Q: What is the target, and what binder do the mutations start from? These are the two sequences.
Target: MYQSRASVSTPNAERLIKRLSNHWRHKFPVQLSPEGADIELPIGTCSLHNTQGGLQVTLKASEDEQLQRMQTVVADHLQRMGNDEALAFDWQP
Starting binder: SDKAKKFSLKEIRAAASAMAEVFSGKGASKEAIKNLKAFAKAFPSKTSRKLLRLLKKYLKSGKDKKALRKYHREFIKALLKYISQ

Predicted complex (target, then binder):
């Protein structure tokens, strides 16, 4: 099991979580909570947590290459959900 | 254009287990092959046909590493495209 996390500074974490979850719940299981979402993807899991001034993203995959690809896919989607807000992802183990 | 099927948790876990089994190169059980065929059919029809054709080629080749690598690469490419839409 491989894991990576990114803490994204943003005032819009709730909106980002809602938009990404709504986008993917038409394809994949999404579990919502007051402060986050858990999304089951075929190559791993994506967990989003509102940190009240930021967004914590946690990715888990069984293969390192799948984890790296999931990092790109999730960052690209969150950037699109953020429109003109620049989001910085610093992926850590 | 085709709508993607929403996957249940059971379907996601079955597909992940089947992918790990087949793509490890150790061969594939009949259950894993069945699950990969079912999962391929959840993609749009052009992608589904390509994935099923490549899976068949891998199975006919006696699980040759070259055929496995081609199937694996195209399956992951298709999945990432599907996720990214």
């Amino acid at each position: 099991m491989y894991q990576s996390r990114a803490s994204v500074s943003t005032p819009n974490a709730e909106r980002l979580i809602k938009r990404l979850s709504n986008h993917w719940r038409h394809k994949f299981p999404v579990q919502l909570s007051p402060e986050g979402a858990d999304i089951e993807l075929p190559i791993g899991t994506c967990s989003l947590h509102n940190t009240q001034g930021g967004l914590q993203v946690t990715l888990k995959a069984s293969e390192d290459e799948q984890l790296q690809r999931m990092q790109t896919v999730v960052a690209d989607h969150l950037q699109r959900m953020g429109n003109d807000e620049a989001l910085a992802f610093d992926w850590q183990p | 254009s085709d709508k993607a099927k929403k996957f249940s948790l059971k379907e996601i876990r079955a597909a992940a287990s089947a992918m790990a089994e087949v793509f490890s190169g150790k061969g594939a059980s009949k259950e894993a092959i069945k699950n990969l065929k079912a999962f391929a059919k959840a993609f749009p029809s052009k992608t589904s046909r390509k994935l099923l054709r490549l899976l068949k080629k891998y199975l006919k080749s006696g699980k040759d590493k070259k055929a496995l690598r081609k199937y694996h690469r195209e399956f992951i490419k298709a999945l990432l495209k599907y996720i990214s839409q």

A: The target is a DUF2218 domain-containing protein from Pseudomonadaceae, possibly one domain of a longer chain. The binder is an 85-residue helical minibinder. Every structure and outcome discussed here is a model's prediction, and no experiment has checked any of them.

Q: What does the target's site look like?

A: It is mixed. A helix carrying H23, W24 and R25 runs into a loop, H26 to P29. Beside it lie strand residues E40 and L41, the turn P42 and I43, then G44 and T45. A second helix supplies E65, Q66, R69, V73, H77 and R80. So greasy patches sit among charged and polar groups. The starting binder has no confidently predicted placement here.

Q: The first mutant is I to L at position 12, in the binder's first helix. What does it do?

A: With no reliable placement, I12 has no contacts to describe. The mutation is computed to be unfavorable, and the start remains the running best. L12 has no dependable placement either, so the contacts offer no reason.

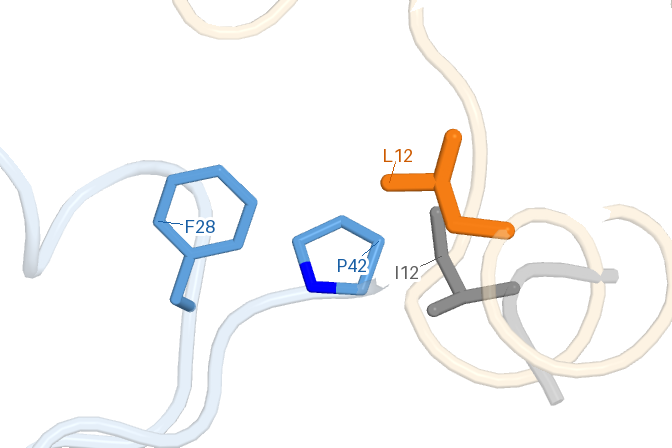
Close-up of I to L at position 12, with the old side chain gray, the new one orange and target residues F28 and P42 blue; the old binder is laid onto the new pose. Only one of the repeated predictions is pictured each time, with dashes for its possible hydrogen bonds; the discussion ignores those that don't recur across predictions.

Q: Next, I to A at position 83, near the end of the binder's last helix?

A: I83 also starts without a trustworthy position. Computed binding goes down, so this mutation is dropped. A83 is no better placed; losing greasy bulk may matter, but no contact confirms it.

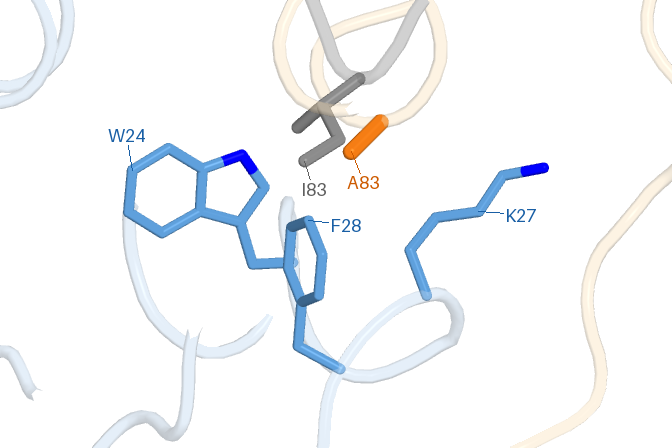
Close-up of I to A at position 83, with target residues W24, K27 and F28 and the old binder laid onto the new pose.

Q: And K to R at position 5, in the loop before the first helix?

A: K5 has no defined contacts beforehand. The mutant is predicted to bind far better than the start, and R5 is carried forward. The binder now has a usable pose, yet R5 itself only grazes the target's H26 and K27. Both side chains are positive, so charge doesn't explain the gain, and the contacts leave it open.

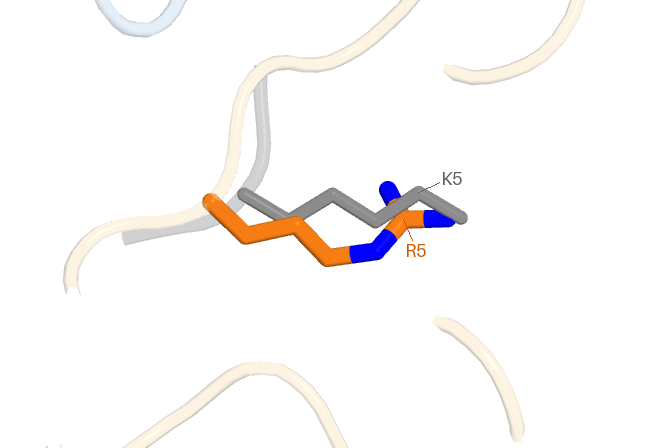
Close-up of K to R at position 5, where no target residue is close enough to be drawn.

Q: With R5 in place, what about F to V at position 7, in the same loop?

A: F7 pairs backbone to backbone with the target's K27 and rests its ring against F28. The mutation is predicted to destabilize the complex strongly, so F7 stays. No confident placement survives. V is smaller and not aromatic, so it probably covers F28 less well.

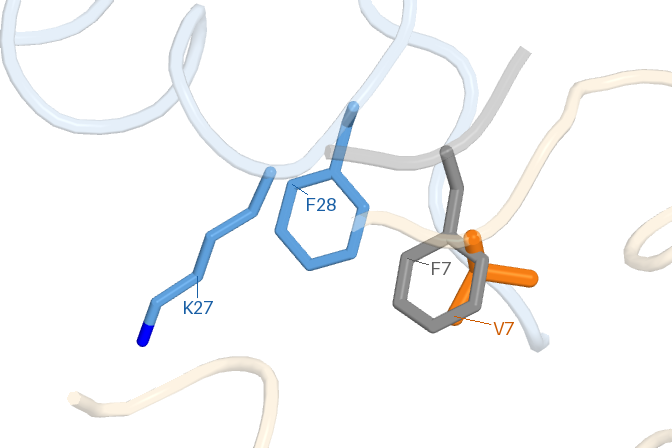
Close-up of F to V at position 7, with target residues K27 and F28.

Q: L to Y at position 79, in the last helix?

A: L79 sits against the target's P42 and I43. Predicted binding is greatly reduced, and L79 is kept. The pose is no longer reliable. Y is larger and carries a polar hydroxyl, which may suit this greasy spot poorly.

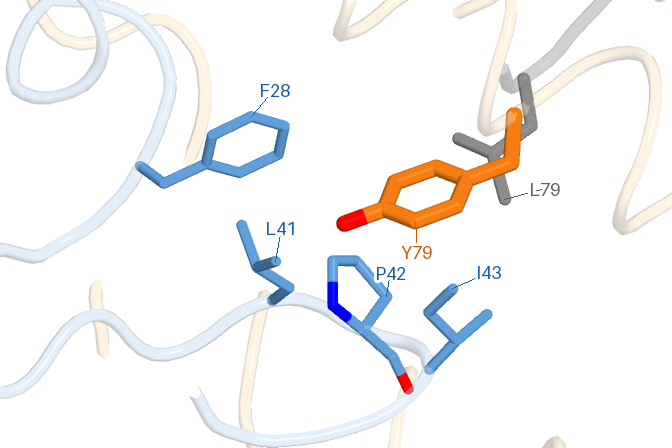
Close-up of L to Y at position 79, with target residues F28, L41, P42 and I43.

Q: I to L at position 12 again, this time in the running best?

A: Here I12 has real contacts: the target's F28, P29, E40 and P42. The mutant is predicted to bind much worse, and I12 stays. L12 keeps only F28 and P42, and the binder shifts. K6 loses H26, while F7 loses its backbone pairing with K27 and its packing on F28. I and L are equally greasy, so the difference in shape is the likelier cause.

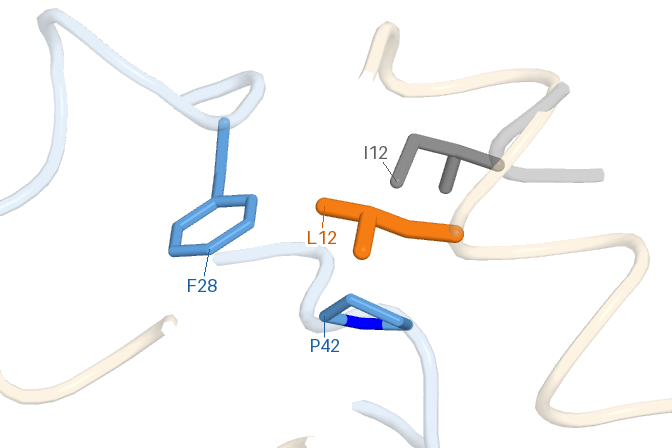
Close-up of I to L at position 12 in the R5 binder, with target residues F28 and P42 and the old binder laid onto the new pose.

Q: K to N at position 6, in the loop next to F7?

A: K6 lies along the target's H26 and K27. This mutation is computed to be strongly unfavorable, and K6 remains. The model no longer places the binder with confidence. N is much shorter and uncharged; its lack of reach is a plausible reason, since K6 has a positive neighbor in K27 and gains no obvious charge attraction there.

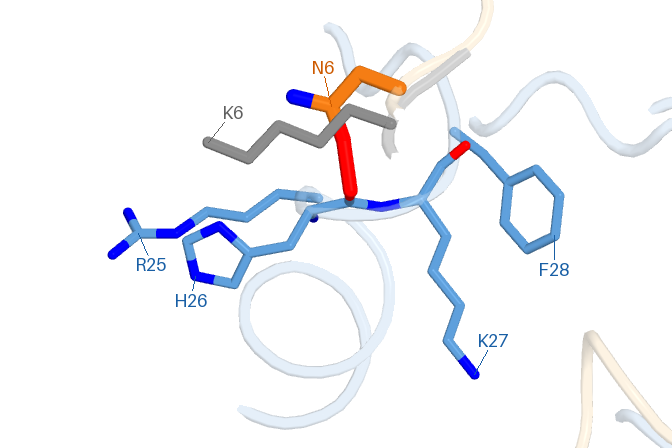
Close-up of K to N at position 6, with target residues R25, H26, K27 and F28.

Q: S to V at position 84, at the tail of the last helix?

A: S84 makes only slight contact with the target's H23, H77 and R80. Computed binding goes down sharply, so S84 is retained. Yet V84 gains contacts: it packs against V73 and H77, and its backbone hydrogen-bonds to H77 and R80. Meanwhile the binder's L9 loses P29. The bulkier V may disturb the fit elsewhere, though the contacts don't settle it.

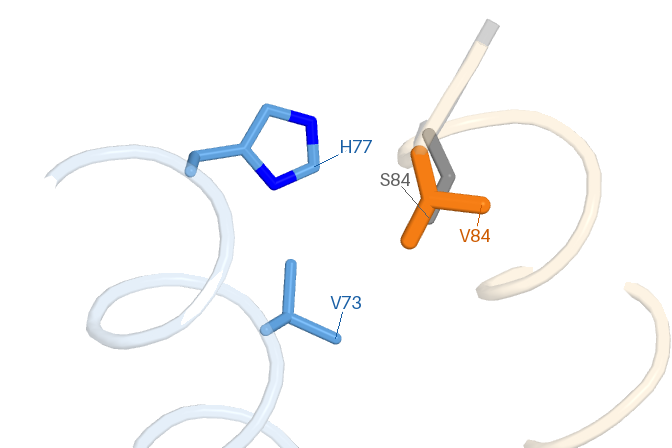
Close-up of S to V at position 84, with target residues V73 and H77.

Q: A to L at position 16, in the middle of the first helix?

A: A16 is small and only skims the target's P42. Predicted binding is much reduced, and A16 stays. With the confident pose gone, there are no new contacts to read. L adds greasy bulk, but this mutant alone can't show whether size or greasiness is the problem.

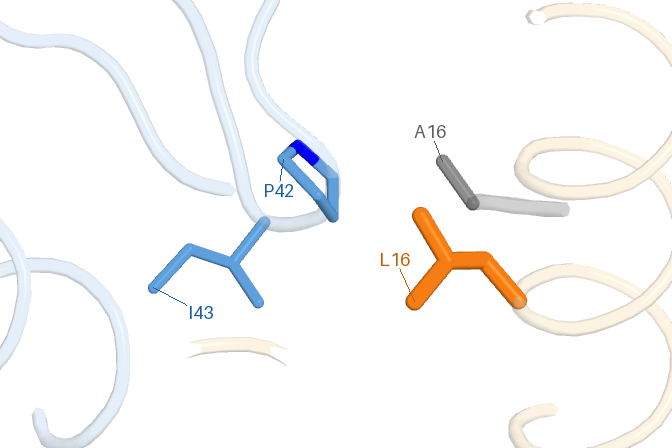
Close-up of A to L at position 16, with target residues P42 and I43.

Q: I to L at position 83, now that this residue has a defined place?

A: I83's side chain packs among the target's W24, F28 and I43, while its backbone hydrogen-bonds to W24. The mutant is predicted to bind far worse than the running best, which keeps I83. L83 still meets W24 and F28 and adds L41 and V73, plus a backbone bond to H77, but it gives up I43. The two side chains match in size and greasiness, so shape may again be what counts.

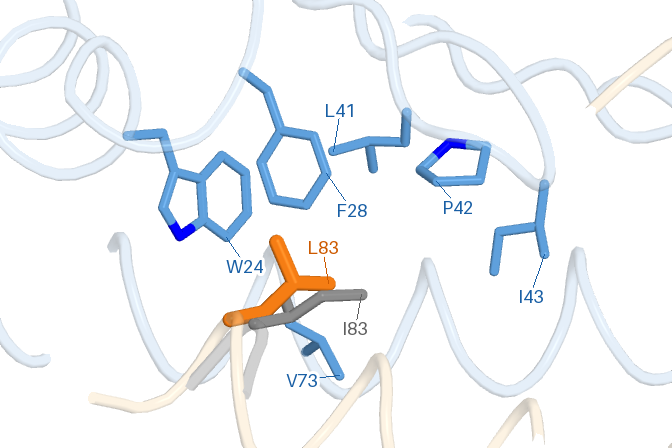
Close-up of I to L at position 83, with target residues W24, F28, L41, P42, I43 and V73.

Q: K to S at position 10, early in the first helix?

A: K10 has no steady contact with the target. Even so, the mutation is predicted to destabilize the complex strongly, and K10 is kept. S10 touches nothing steadily either. The one recorded loss is distant: the binder's I83 no longer packs on I43. These contacts don't explain so large an effect.

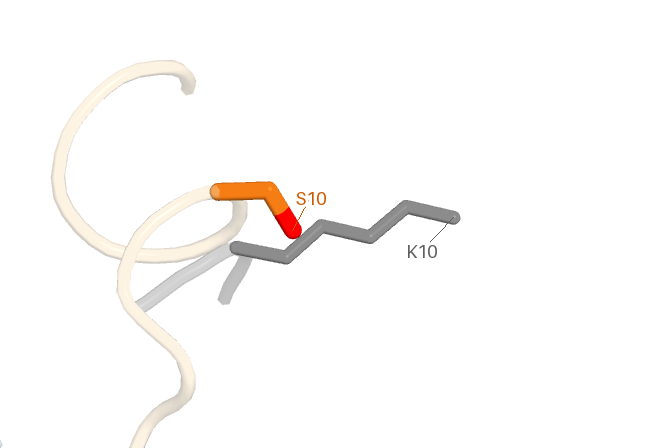
Close-up of K to S at position 10, where no target residue is close enough to be drawn.

Q: Back to position 6: K to H?

A: The residue being replaced is the same K6, lying against the target's H26 and K27. Computed binding falls steeply, and K6 stays. Again the confident pose disappears. Like N, H is shorter than K, so reach remains a reasonable guess.

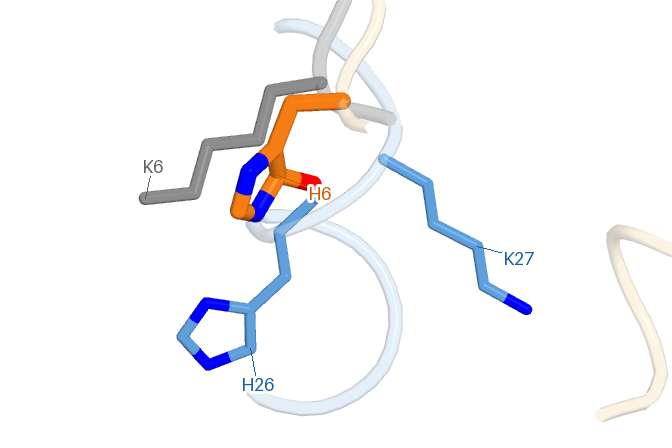
Close-up of K to H at position 6, with target residues H26 and K27.

Q: L to Y at position 9, at the start of the first helix?

A: L9 packs on the target's P29 and E40. The mutant is computed to be highly unfavorable, so L9 remains. Y9 has no trustworthy placement. Its larger aromatic ring may simply be too big for the space L9 fills.

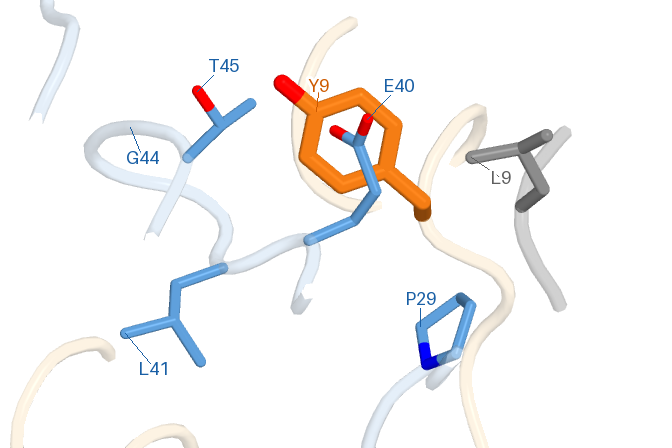
Close-up of L to Y at position 9, with target residues P29, E40, L41, G44 and T45 and the mutant laid onto the earlier pose.

Q: K to Q at position 6?

A: Once more K6's contacts with H26 and K27 are at stake. Predicted binding is much worse, and the running best is unchanged. The reliable pose is lost here too. Q is closer to K in length than N is, but still shorter and without the charge. The two differences can't be separated.

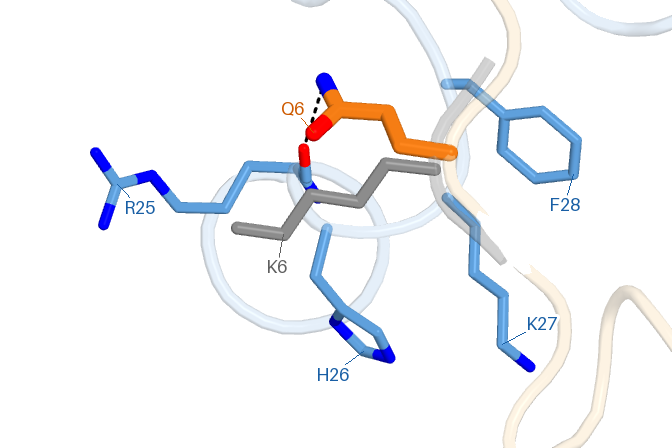
Close-up of K to Q at position 6, with target residues R25, H26, K27 and F28.

Q: I to K at position 12?

A: I12 packs on the target's F28, P29, E40 and P42. The mutant is predicted to bind worse, so I12 stays. K12's side chain hydrogen-bonds to the backbone of R25 and lies on H26, F28 and P29. The binder shifts: R13 gains P29, A20 gains P42 and F23 gains I43, but K6 loses H26 and F7 loses both K27 and F28. A charged chain is probably a poor replacement for a greasy one here.

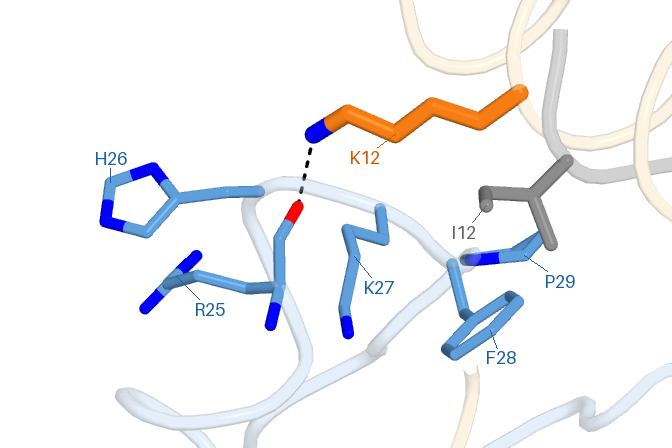
Close-up of I to K at position 12, with target residues R25, H26, K27, F28 and P29 and the old binder laid onto the new pose.

Q: A to Q at position 4, in the leading loop?

A: A4 just brushes the target's K27. Predicted binding is essentially unchanged, and A4 is kept. Q4 does pack on K27, but the added contact seems to be worth little.

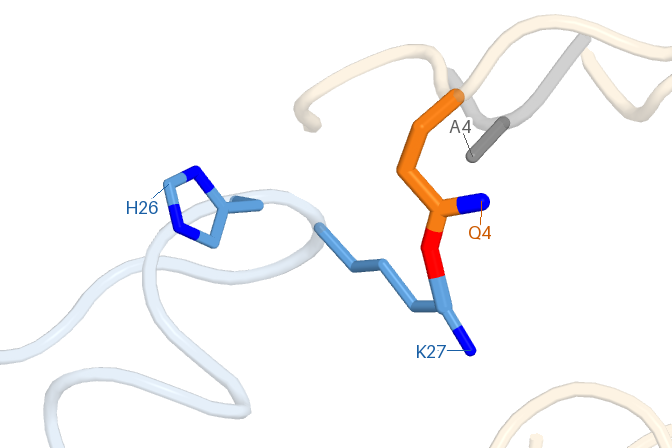
Close-up of A to Q at position 4, with target residues H26 and K27.

Q: A to R at position 16?

A: A16 has only its faint contact with the target's P42. The mutation is predicted to stabilize the complex, and R16 joins R5 in the running best. R16 forms a salt bridge with E40, its side chain hydrogen-bonds to the backbone of L41 and G44, and it packs on G44. I83 loses I43 in exchange. R is large, as L is, so charge and polarity are the likelier advantage over L at this position.

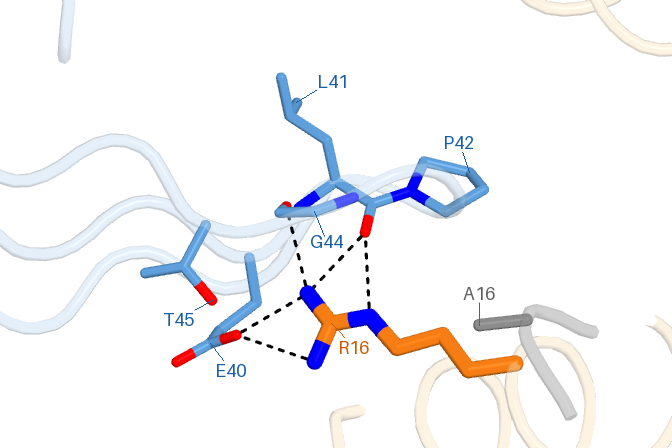
Close-up of A to R at position 16, with target residues E40, L41, P42, G44 and T45.

Q: Which design is the overall best?

A: It is the starting binder with two mutations, K to R at position 5 and A to R at position 16. It is predicted to bind far better than the start, with a confidently modelled interface.
Final binder: SDKARKFSLKEIRAARSAMAEVFSGKGASKEAIKNLKAFAKAFPSKTSRKLLRLLKKYLKSGKDKKALRKYHREFIKALLKYISQ

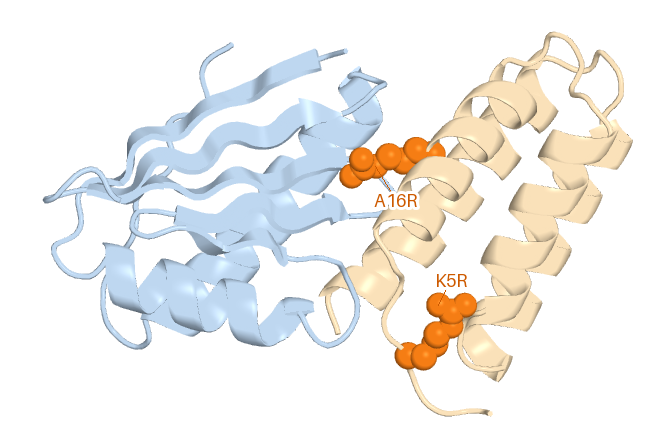
The whole final complex, target pale blue and binder pale orange, with the side chains that differ from the start as orange spheres.

Q: What does this target want from a binder?

A: The predictions favor a greasy core with polar contacts at its edges. In the binder, F7 covers the target's F28, L9 and I12 meet P29 and E40, and I83 packs among W24, F28, L41 and P42. M19, F39 and L79 also meet P42, while I76 and L80 reach I43. Shape seems to matter as much as greasiness: L fails at positions 12 and 83, as does Y at positions 9 and 79.

Charge pays where it has a partner. R16 answers E40, and the binder's R73 pairs with E65, though it also sits near the like-charged R69. Position 6 favors K over N, H and Q, perhaps for its length. At the tail, S84 does better than V, and the backbones of Y82, I83, S84 and Q85 bond to the first target helix, K27 and H77.

What to avoid, then, is trimming F7, putting a charge at position 12 or greasy bulk at position 16, and counting contacts as proof of a gain. Position 4 tolerates change. The benefit of R5 and the need for K10 remain unexplained by their contacts, so they are observations about this binder rather than general rules.